Student: A phenylalanine sits in a loop of this target, a UspA domain-containing protein, near its C-terminal strand. How does the 66-residue minibinder meet that site?

The target sequence is: MEQEPKYARILVPVDGSRESLCAVRLAGEMARVMHATVYFLYVSPFDKRTDEGEVAWLPESVVRPAAEEAHEIFSASAALLPDVVMSERVHRTGVPADQILCFIDEEHIDLVVIGGRKHSRMSGFLLGSVTQTVLEHAHSSVMVAGSAD

The starting binder is: MELYEDEYGFEVSEPERLPGSGKVVVLLDADGLRVVFVYPPPEDAPDPEAAQRELVEIFRRIREAR

Predicted structure:
């Protein structure tokens, strides 16, 4: 019996690291078999304390490099997807964990796939604070993916 | 967490429910990739083995599509 796929909207936070690209590969394979859309999210850092209550006045030298970095990361990420997989590229500024959690709720994300760094002494991953926060608070399913070795 | 080999050759863990959050965790190793799958707290109270079956089924479909 054919059912609507459980995972239709898959979020992959990306930062260009080997670990995040590993997550992109897994999400692409899942999206192919489930006919899901992959959402790439890049969260650039933003120092709100130097902002006189508004983030929009940040110097051009800060804003411009973030946009260029986002473009490179999205291009590398999209290159890993199977041709048939649809994707969206989303650039946010702010605190990464907060932006990821907000995006999940706002866009009704079904699954988040995050890159993990192998833990040398355990059968899991070494989880950074962003990943731990997302695992604890996300209302979607979460996968952490990386090399088994 | 201890992994065992299933009938499809995937190394998979028994599902474990995290204290506090109630989320279910399953590990899977396949084809050089390791995945930690965290299933959200059930508003429908899903059985923990459902998370394991789902993860295995996802990887079976990926393998078949290759």
């Amino acid at each position: 019996m054919e059912q609507e796929p459980k995972y239709a909207r898959i979020l992959v936070p990306v930062d260009g690291s080997r670990e995040s690209l590993c997550a992109v590969r897994l999400a692409g394979e899942m999206a192919r078999v489930m006919h899901a859309t992959v959402y790439f999210l890049y969260v650039s850092p933003f120092d709100k304390r130097t902002d006189e209550g508004e983030v929009a006045w940040l110097p051009e030298s800060v804003v411009r490099p973030a946009a260029e970095e986002a473009h490179e990361i999205f291009s590398a990420s999209a290159a890993l997807l199977p041709d048939v997989v649809m994707s969206e590229r989303v650039h946010r500024t702010g605190v990464p964990a907060d932006q990821i959690l907000c995006f999940i709720d706002e866009e009704h994300i079904d699954l988040v796939v995050i890159g993990g760094r192998k833990h040398s002494r355990m059968s899991g991953f070494l989880l950074g604070s962003v990943t731990q926060t997302v695992l604890e608070h996300a209302h979607s399913s979460v996968m952490v993916a990386g090399s088994a070795d | 967490m201890e992994l065992y080999e299933d009938e499809y050759g995937f190394e998979v863990s028994e599902p474990e429910r995290l204290p506090g959050s109630g989320k279910v965790v399953v590990l899977l190793d396949a084809d050089g990739l390791r995945v930690v799958f965290v299933y959200p707290p059930p508003e429908d109270a899903p059985d923990p083995e459902a998370a394991q079956r789902e993860l295995v089924e996802i990887f079976r479909r990926i393998r078949e599509a290759r």

Tutor: Every structure and outcome here is computed, so statements about binding are predictions rather than measurements. That phenylalanine is target F125, and binder R34 and V36 rest against it. The backbones of binder R34, V36 and V38 pair with target G146, V144 and V142. A binder helix covers target Y7, L26, M30 and their neighbors. Each variant is built on the best design so far, the incumbent, and compared with it.

Student: What does R61V do in the binder helix?

Tutor: It comes out about level, so the start remains the incumbent. Arginine lies against target V33 and hydrogen-bonds to its backbone. Valine keeps only the nonpolar contact, which suggests the bond adds little.

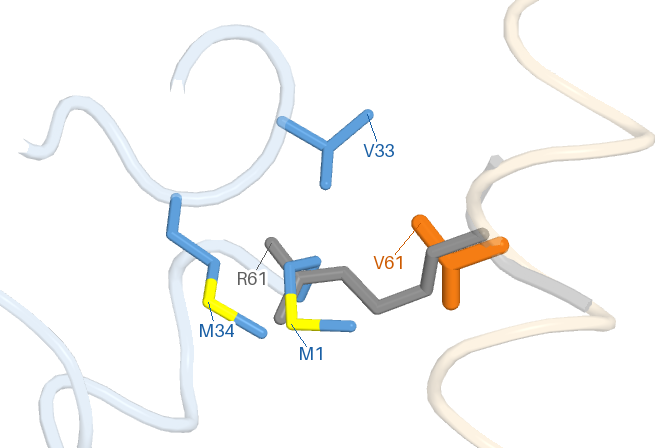
Binder edit R61V near target V33 and M34, with the old side chain gray, the new one orange and target residues blue. Throughout, dashed lines are the polar contacts of just the one model drawn; the discussion ignores those that don't recur across predictions.

Student: And R34P, F37H and Y39R in the pairing strand, with R66Q at the tail?

Tutor: The calculation strongly disfavors them. Binder position 34 loses its backbone bond to target G146, and the pose shifts: binder residues 35, 37 and 39 take over the backbone partners of 34, 36 and 38. Glutamine also gives up the salt bridge to target E29. Proline has no amide hydrogen to donate and may cause the slip, but no edit is isolated here.

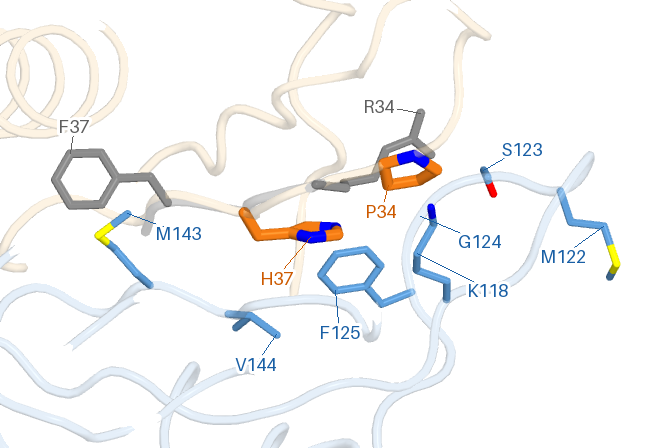
Binder edits R34P and F37H, with target G124, F125, M143 and V144.

Student: What about Y39H alone?

Tutor: The prediction is essentially unchanged, and tyrosine stays. At this end of the strand, a hydrogen bond to target K6 gives way to one with target S141, apparently an even trade.

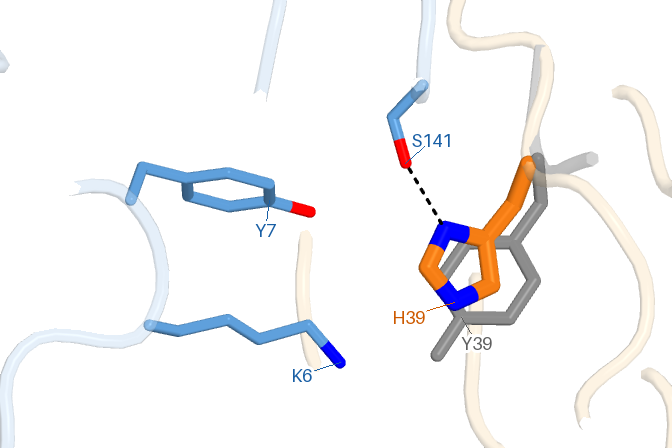
Binder edit Y39H beside target K6, Y7 and S141.

Student: How does I58V fare, in the helix?

Tutor: It ties with the incumbent and is not adopted. Isoleucine reaches target Y7, M30 and M34. Valine, a carbon smaller, misses Y7 but still meets the methionines, which may be enough cover for this greasy patch.

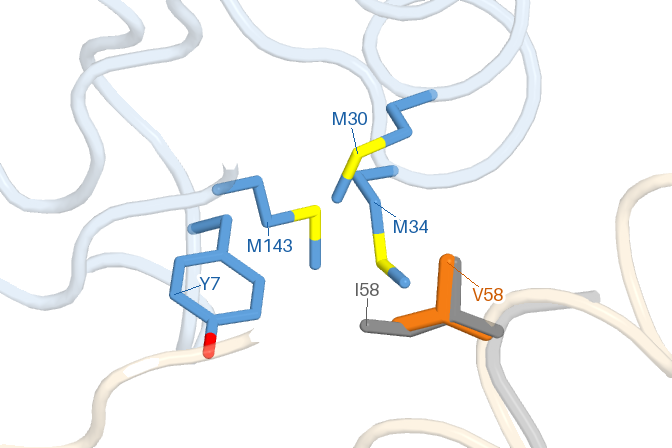
Binder edit I58V among target Y7, M30, M34 and M143.

Student: Suppose L18F, on another strand, comes with V36L, F37Q and P40D?

Tutor: That variant falls far behind in the prediction. In the incumbent, binder V36 meets target F125, F37 meets target S141 and M143, and P40, just past the strand, meets target S140 and S141. Binder L18 has no lasting contact. The variant cannot be placed reliably, so there are no new contacts to explain the loss.

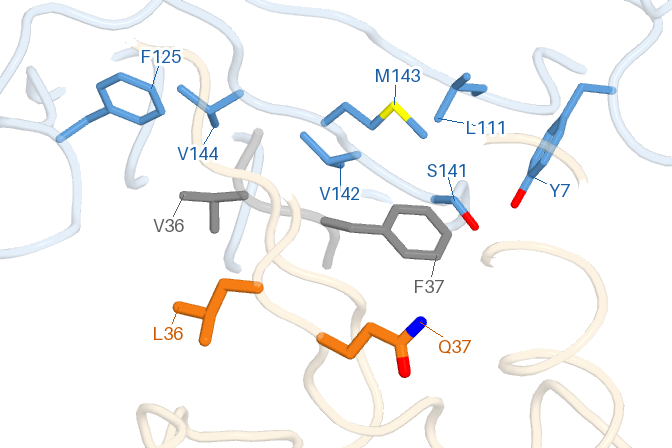
Binder edits F37Q and V36L laid onto the earlier design's pose, near target Y7, F125 and M143.

Student: Back in the helix, what about R61K?

Tutor: It makes no clear difference, so arginine remains. Like valine, lysine touches target V33 without bonding to its backbone. Neither the bond nor the positive charge seems essential here.

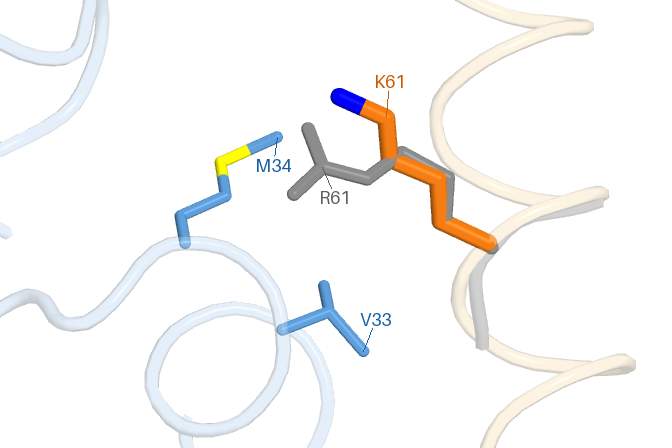
Binder edit R61K next to target V33 and M34.

Student: And G32F, in the loop before the pairing strand?

Tutor: The calculation disfavors it. The backbone bond to target A148 survives, but binder R34 loses its contact with that alanine. Glycine allows turn shapes that other residues find costly, so a bulky replacement may distort this corner.

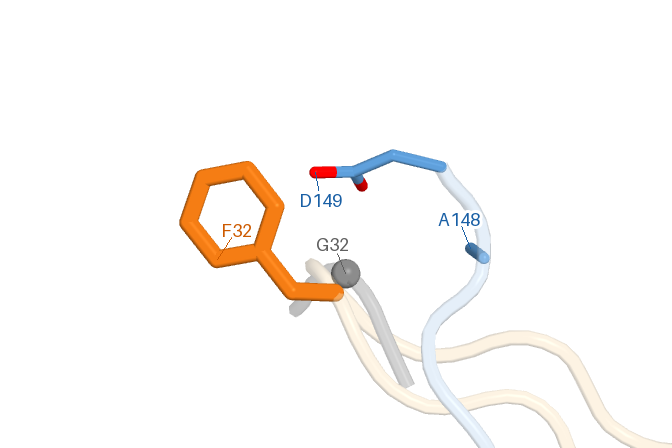
Binder edit G32F by target A148 and D149.

Student: What happens next door with L33T?

Tutor: It comes out ahead in the prediction and becomes the incumbent. Leucine, at the start of the strand, presses against target L26 and G146, whereas threonine only grazes those and A148. Elsewhere, binder F37 gains target Y7 and L111, binder P41 gains target H139, and binder E54 loses target Y7. Threonine is smaller and suits strands, so it may let the whole strand settle better; its own contacts do not explain the gain.

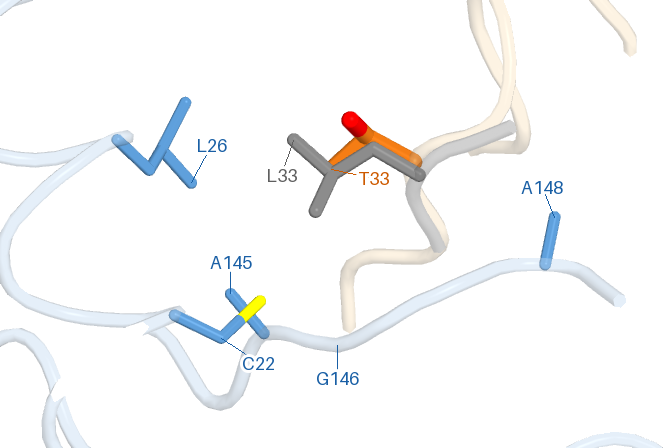
Binder edit L33T with target L26, G146 and A148.

Student: With T33 in place, how do R34H, V35E, P40T and I62H do?

Tutor: They land far behind in the prediction. The pose shifts, and binder H34 loses target F125 and the backbone bond to target G146. Binder E35 leaves target M143, while T40 pairs with target V142. In the helix, H62 adds a hydrogen bond to target E29, but binder R66 ends up near the like-charged target R32. Putting a charge against methionine is one plausible problem among several.

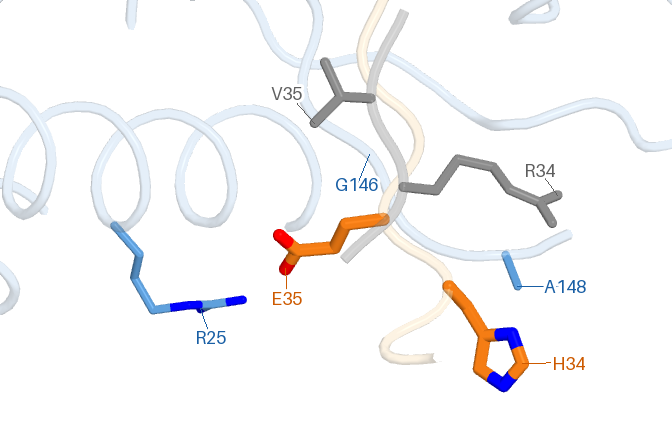
Binder edits R34H and V35E near target R25, G146 and A148, with the old binder laid onto the new pose.

Student: What does V35Y do by itself?

Tutor: It is disfavored by the calculation. Tyrosine keeps valine's contact with target M143 and adds target L26 and A145. However, binder G32 and R34 both lose hold of target A148. The ring may be wedging that end of the strand away, so touching more of the target need not help.

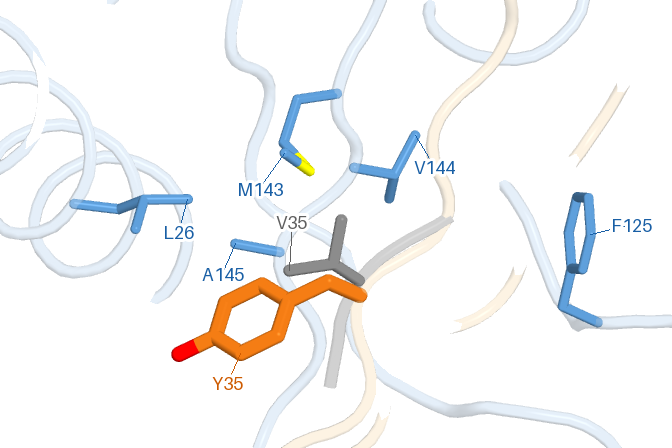
Binder edit V35Y among target L26, M143 and A145.

Student: And the combination of K23Q, G32T, V35I and F59T?

Tutor: The prediction puts it far behind. Binder K23, on a neighboring strand, bonds to the backbone of target L135, E136 and A138, where a helix ends and exposed carbonyls suit a positive charge. Glutamine keeps only L135. In the binder helix, F59 covers target L26 and M143, while threonine makes no lasting contact. Binder T32 retains its backbone bond and I35 adds target L26, so the losses at 23 and 59 are suspects, though unproven.

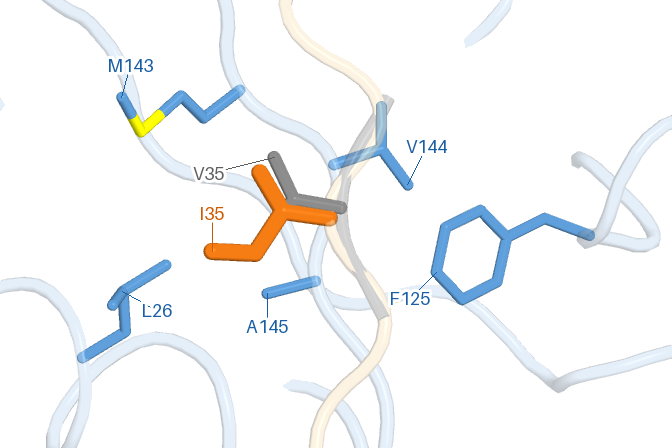
Binder edit V35I near target L26, M143 and A145.

Student: What of V36I and F37L in the strand, plus L55K and F59M in the helix?

Tutor: This set is heavily disfavored by the calculation. Binder I36 loses the backbone bond to target V144, and both new strand residues merely brush the target. Binder M59 keeps target L26 but loses M143. Binder K55 bonds to target Y7 and leans on M143, which leucine hardly reaches. The strand appears to loosen, though no single edit can be blamed.

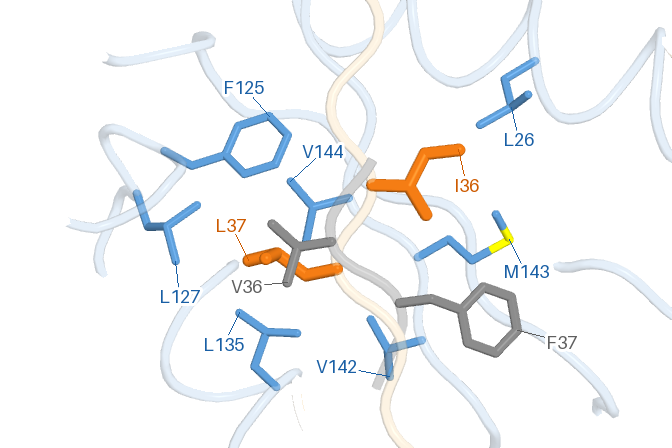
Binder edits F37L and V36I with target F125, V142, M143 and V144.

Student: How about D29L, Y39S, A65L and R66N?

Tutor: The result is roughly a draw, and the incumbent stands. Binder strand positions 29 and 39 only skim the target, before and after. At the helix end, L65 makes fuller contact with target V33, and N66 trades the salt bridge with target E29 for a hydrogen bond to target R32. Target Y7 regains binder E54 but loses binder F37. Gains and losses may simply cancel.

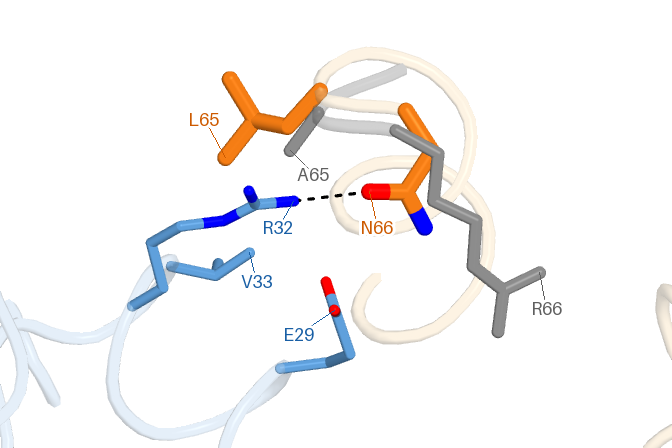
Binder edits A65L and R66N beside target E29, R32 and V33.

Student: What follows from K23W, V36L, V38P and R61I?

Tutor: The variant comes out behind in the prediction. Tryptophan loses lysine's bonds to the target helix end, and proline cannot keep valine's backbone pairing with target V142. The pose shifts, moving binder position 36 from target F125 to M143, although I61 still touches target V33. Losing neighboring anchors together plausibly lets the strand slide.

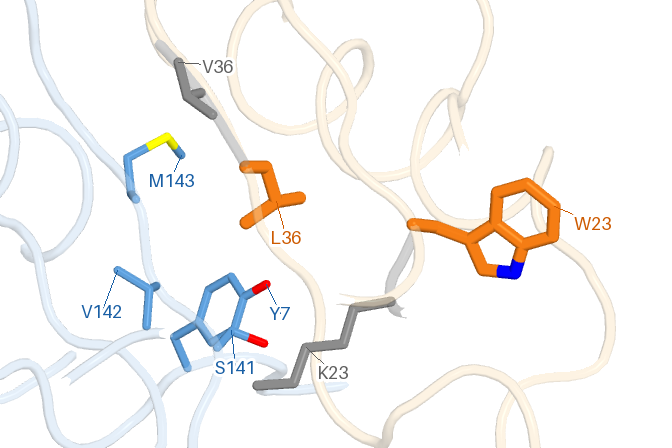
Binder edits V36L and K23W, with the old binder laid onto the new pose and target Y7, S141, V142 and M143 drawn.

Student: And V36L, F37E, D44T and A45G?

Tutor: The calculation favors this variant, making it the incumbent. Binder L36 keeps both the contact with target F125 and the backbone bond to target V144. Binder E37 gives up the ring's contacts with target L111 and S141, but stays against M143 and hydrogen-bonds to Y7. Glutamate can offer its carbon stem to a methionine and its carboxylate to a tyrosine hydroxyl, which may explain the fit. Binder loop positions 44 and 45 have no lasting target contact either way, and binder P41 loses target H139. The credit belongs to the group.

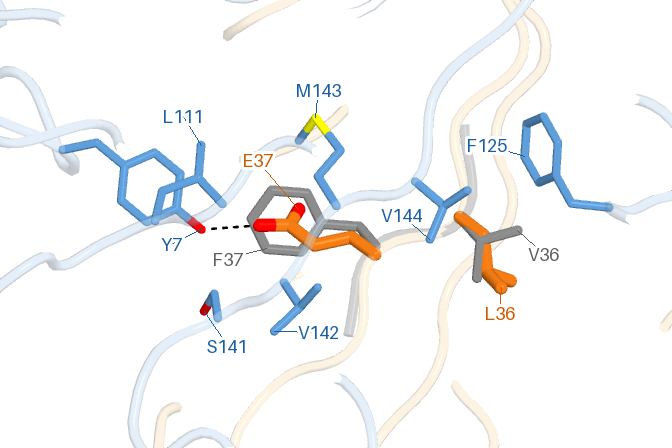
Binder edits F37E and V36L among target Y7, F125, M143 and V144.

Student: What about G32Y, A51W, R61T and R66K?

Tutor: They trail far behind in the prediction. In the incumbent, binder G32 bonds to target A148, helix residue A51 grazes target K6, R61 holds target V33, and R66 pairs with target E29. The variant has no trustworthy placement, so contacts cannot settle the cause. Another aromatic residue at position 32 is suspect, given G32F.

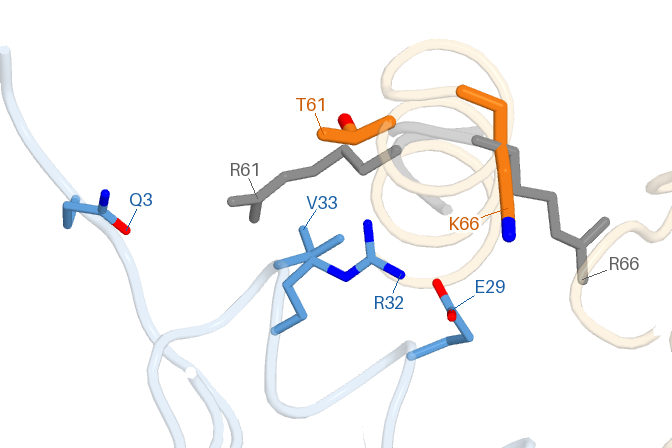
Binder edits R61T and R66K with target E29, R32 and V33.

Student: Which design is best overall?

Tutor: The one carrying L33T, V36L, F37E, D44T and A45G. It comes out far ahead of the start in the prediction, with a confidently modelled interface.

Its sequence is: MELYEDEYGFEVSEPERLPGSGKVVVLLDADGTRVLEVYPPPETGPDPEAAQRELVEIFRRIREAR

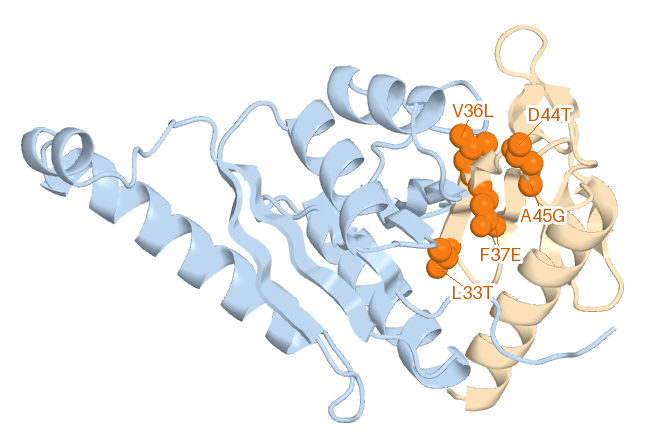
The whole final complex, with the target pale blue, the binder pale orange and side chains that differ from the start as orange spheres.

Student: So what does this target want from a binder?

Tutor: The predictions favor a strand held in register, with binder positions 34, 36 and 38 paired to target G146, V144 and V142. On one face, binder R34 and a valine or leucine at 36 meet target F125, while V38 meets target L135. On the other, a compact valine at 35 lies against target M143, and the best design's glutamate at 37 reaches target Y7. Leading into the strand, single edits favor glycine over phenylalanine at 32 and threonine over leucine at 33.

Around that strand, the favored designs keep binder K23 at the target helix end, and nonpolar residues at 58, 59 and 62 over target L26, M30 and M34. Binder E54 and R66 form salt bridges with target K6 and E29, though the latter is lost in a variant that ties. Binder positions 39 and 61 tolerate some change, and 58 accepts valine.

The predictions argue against bulky rings at binder positions 32 and 35. Less certainly, because those edits come in groups, they also argue against proline within the pairing strand and against giving up K23 or F59.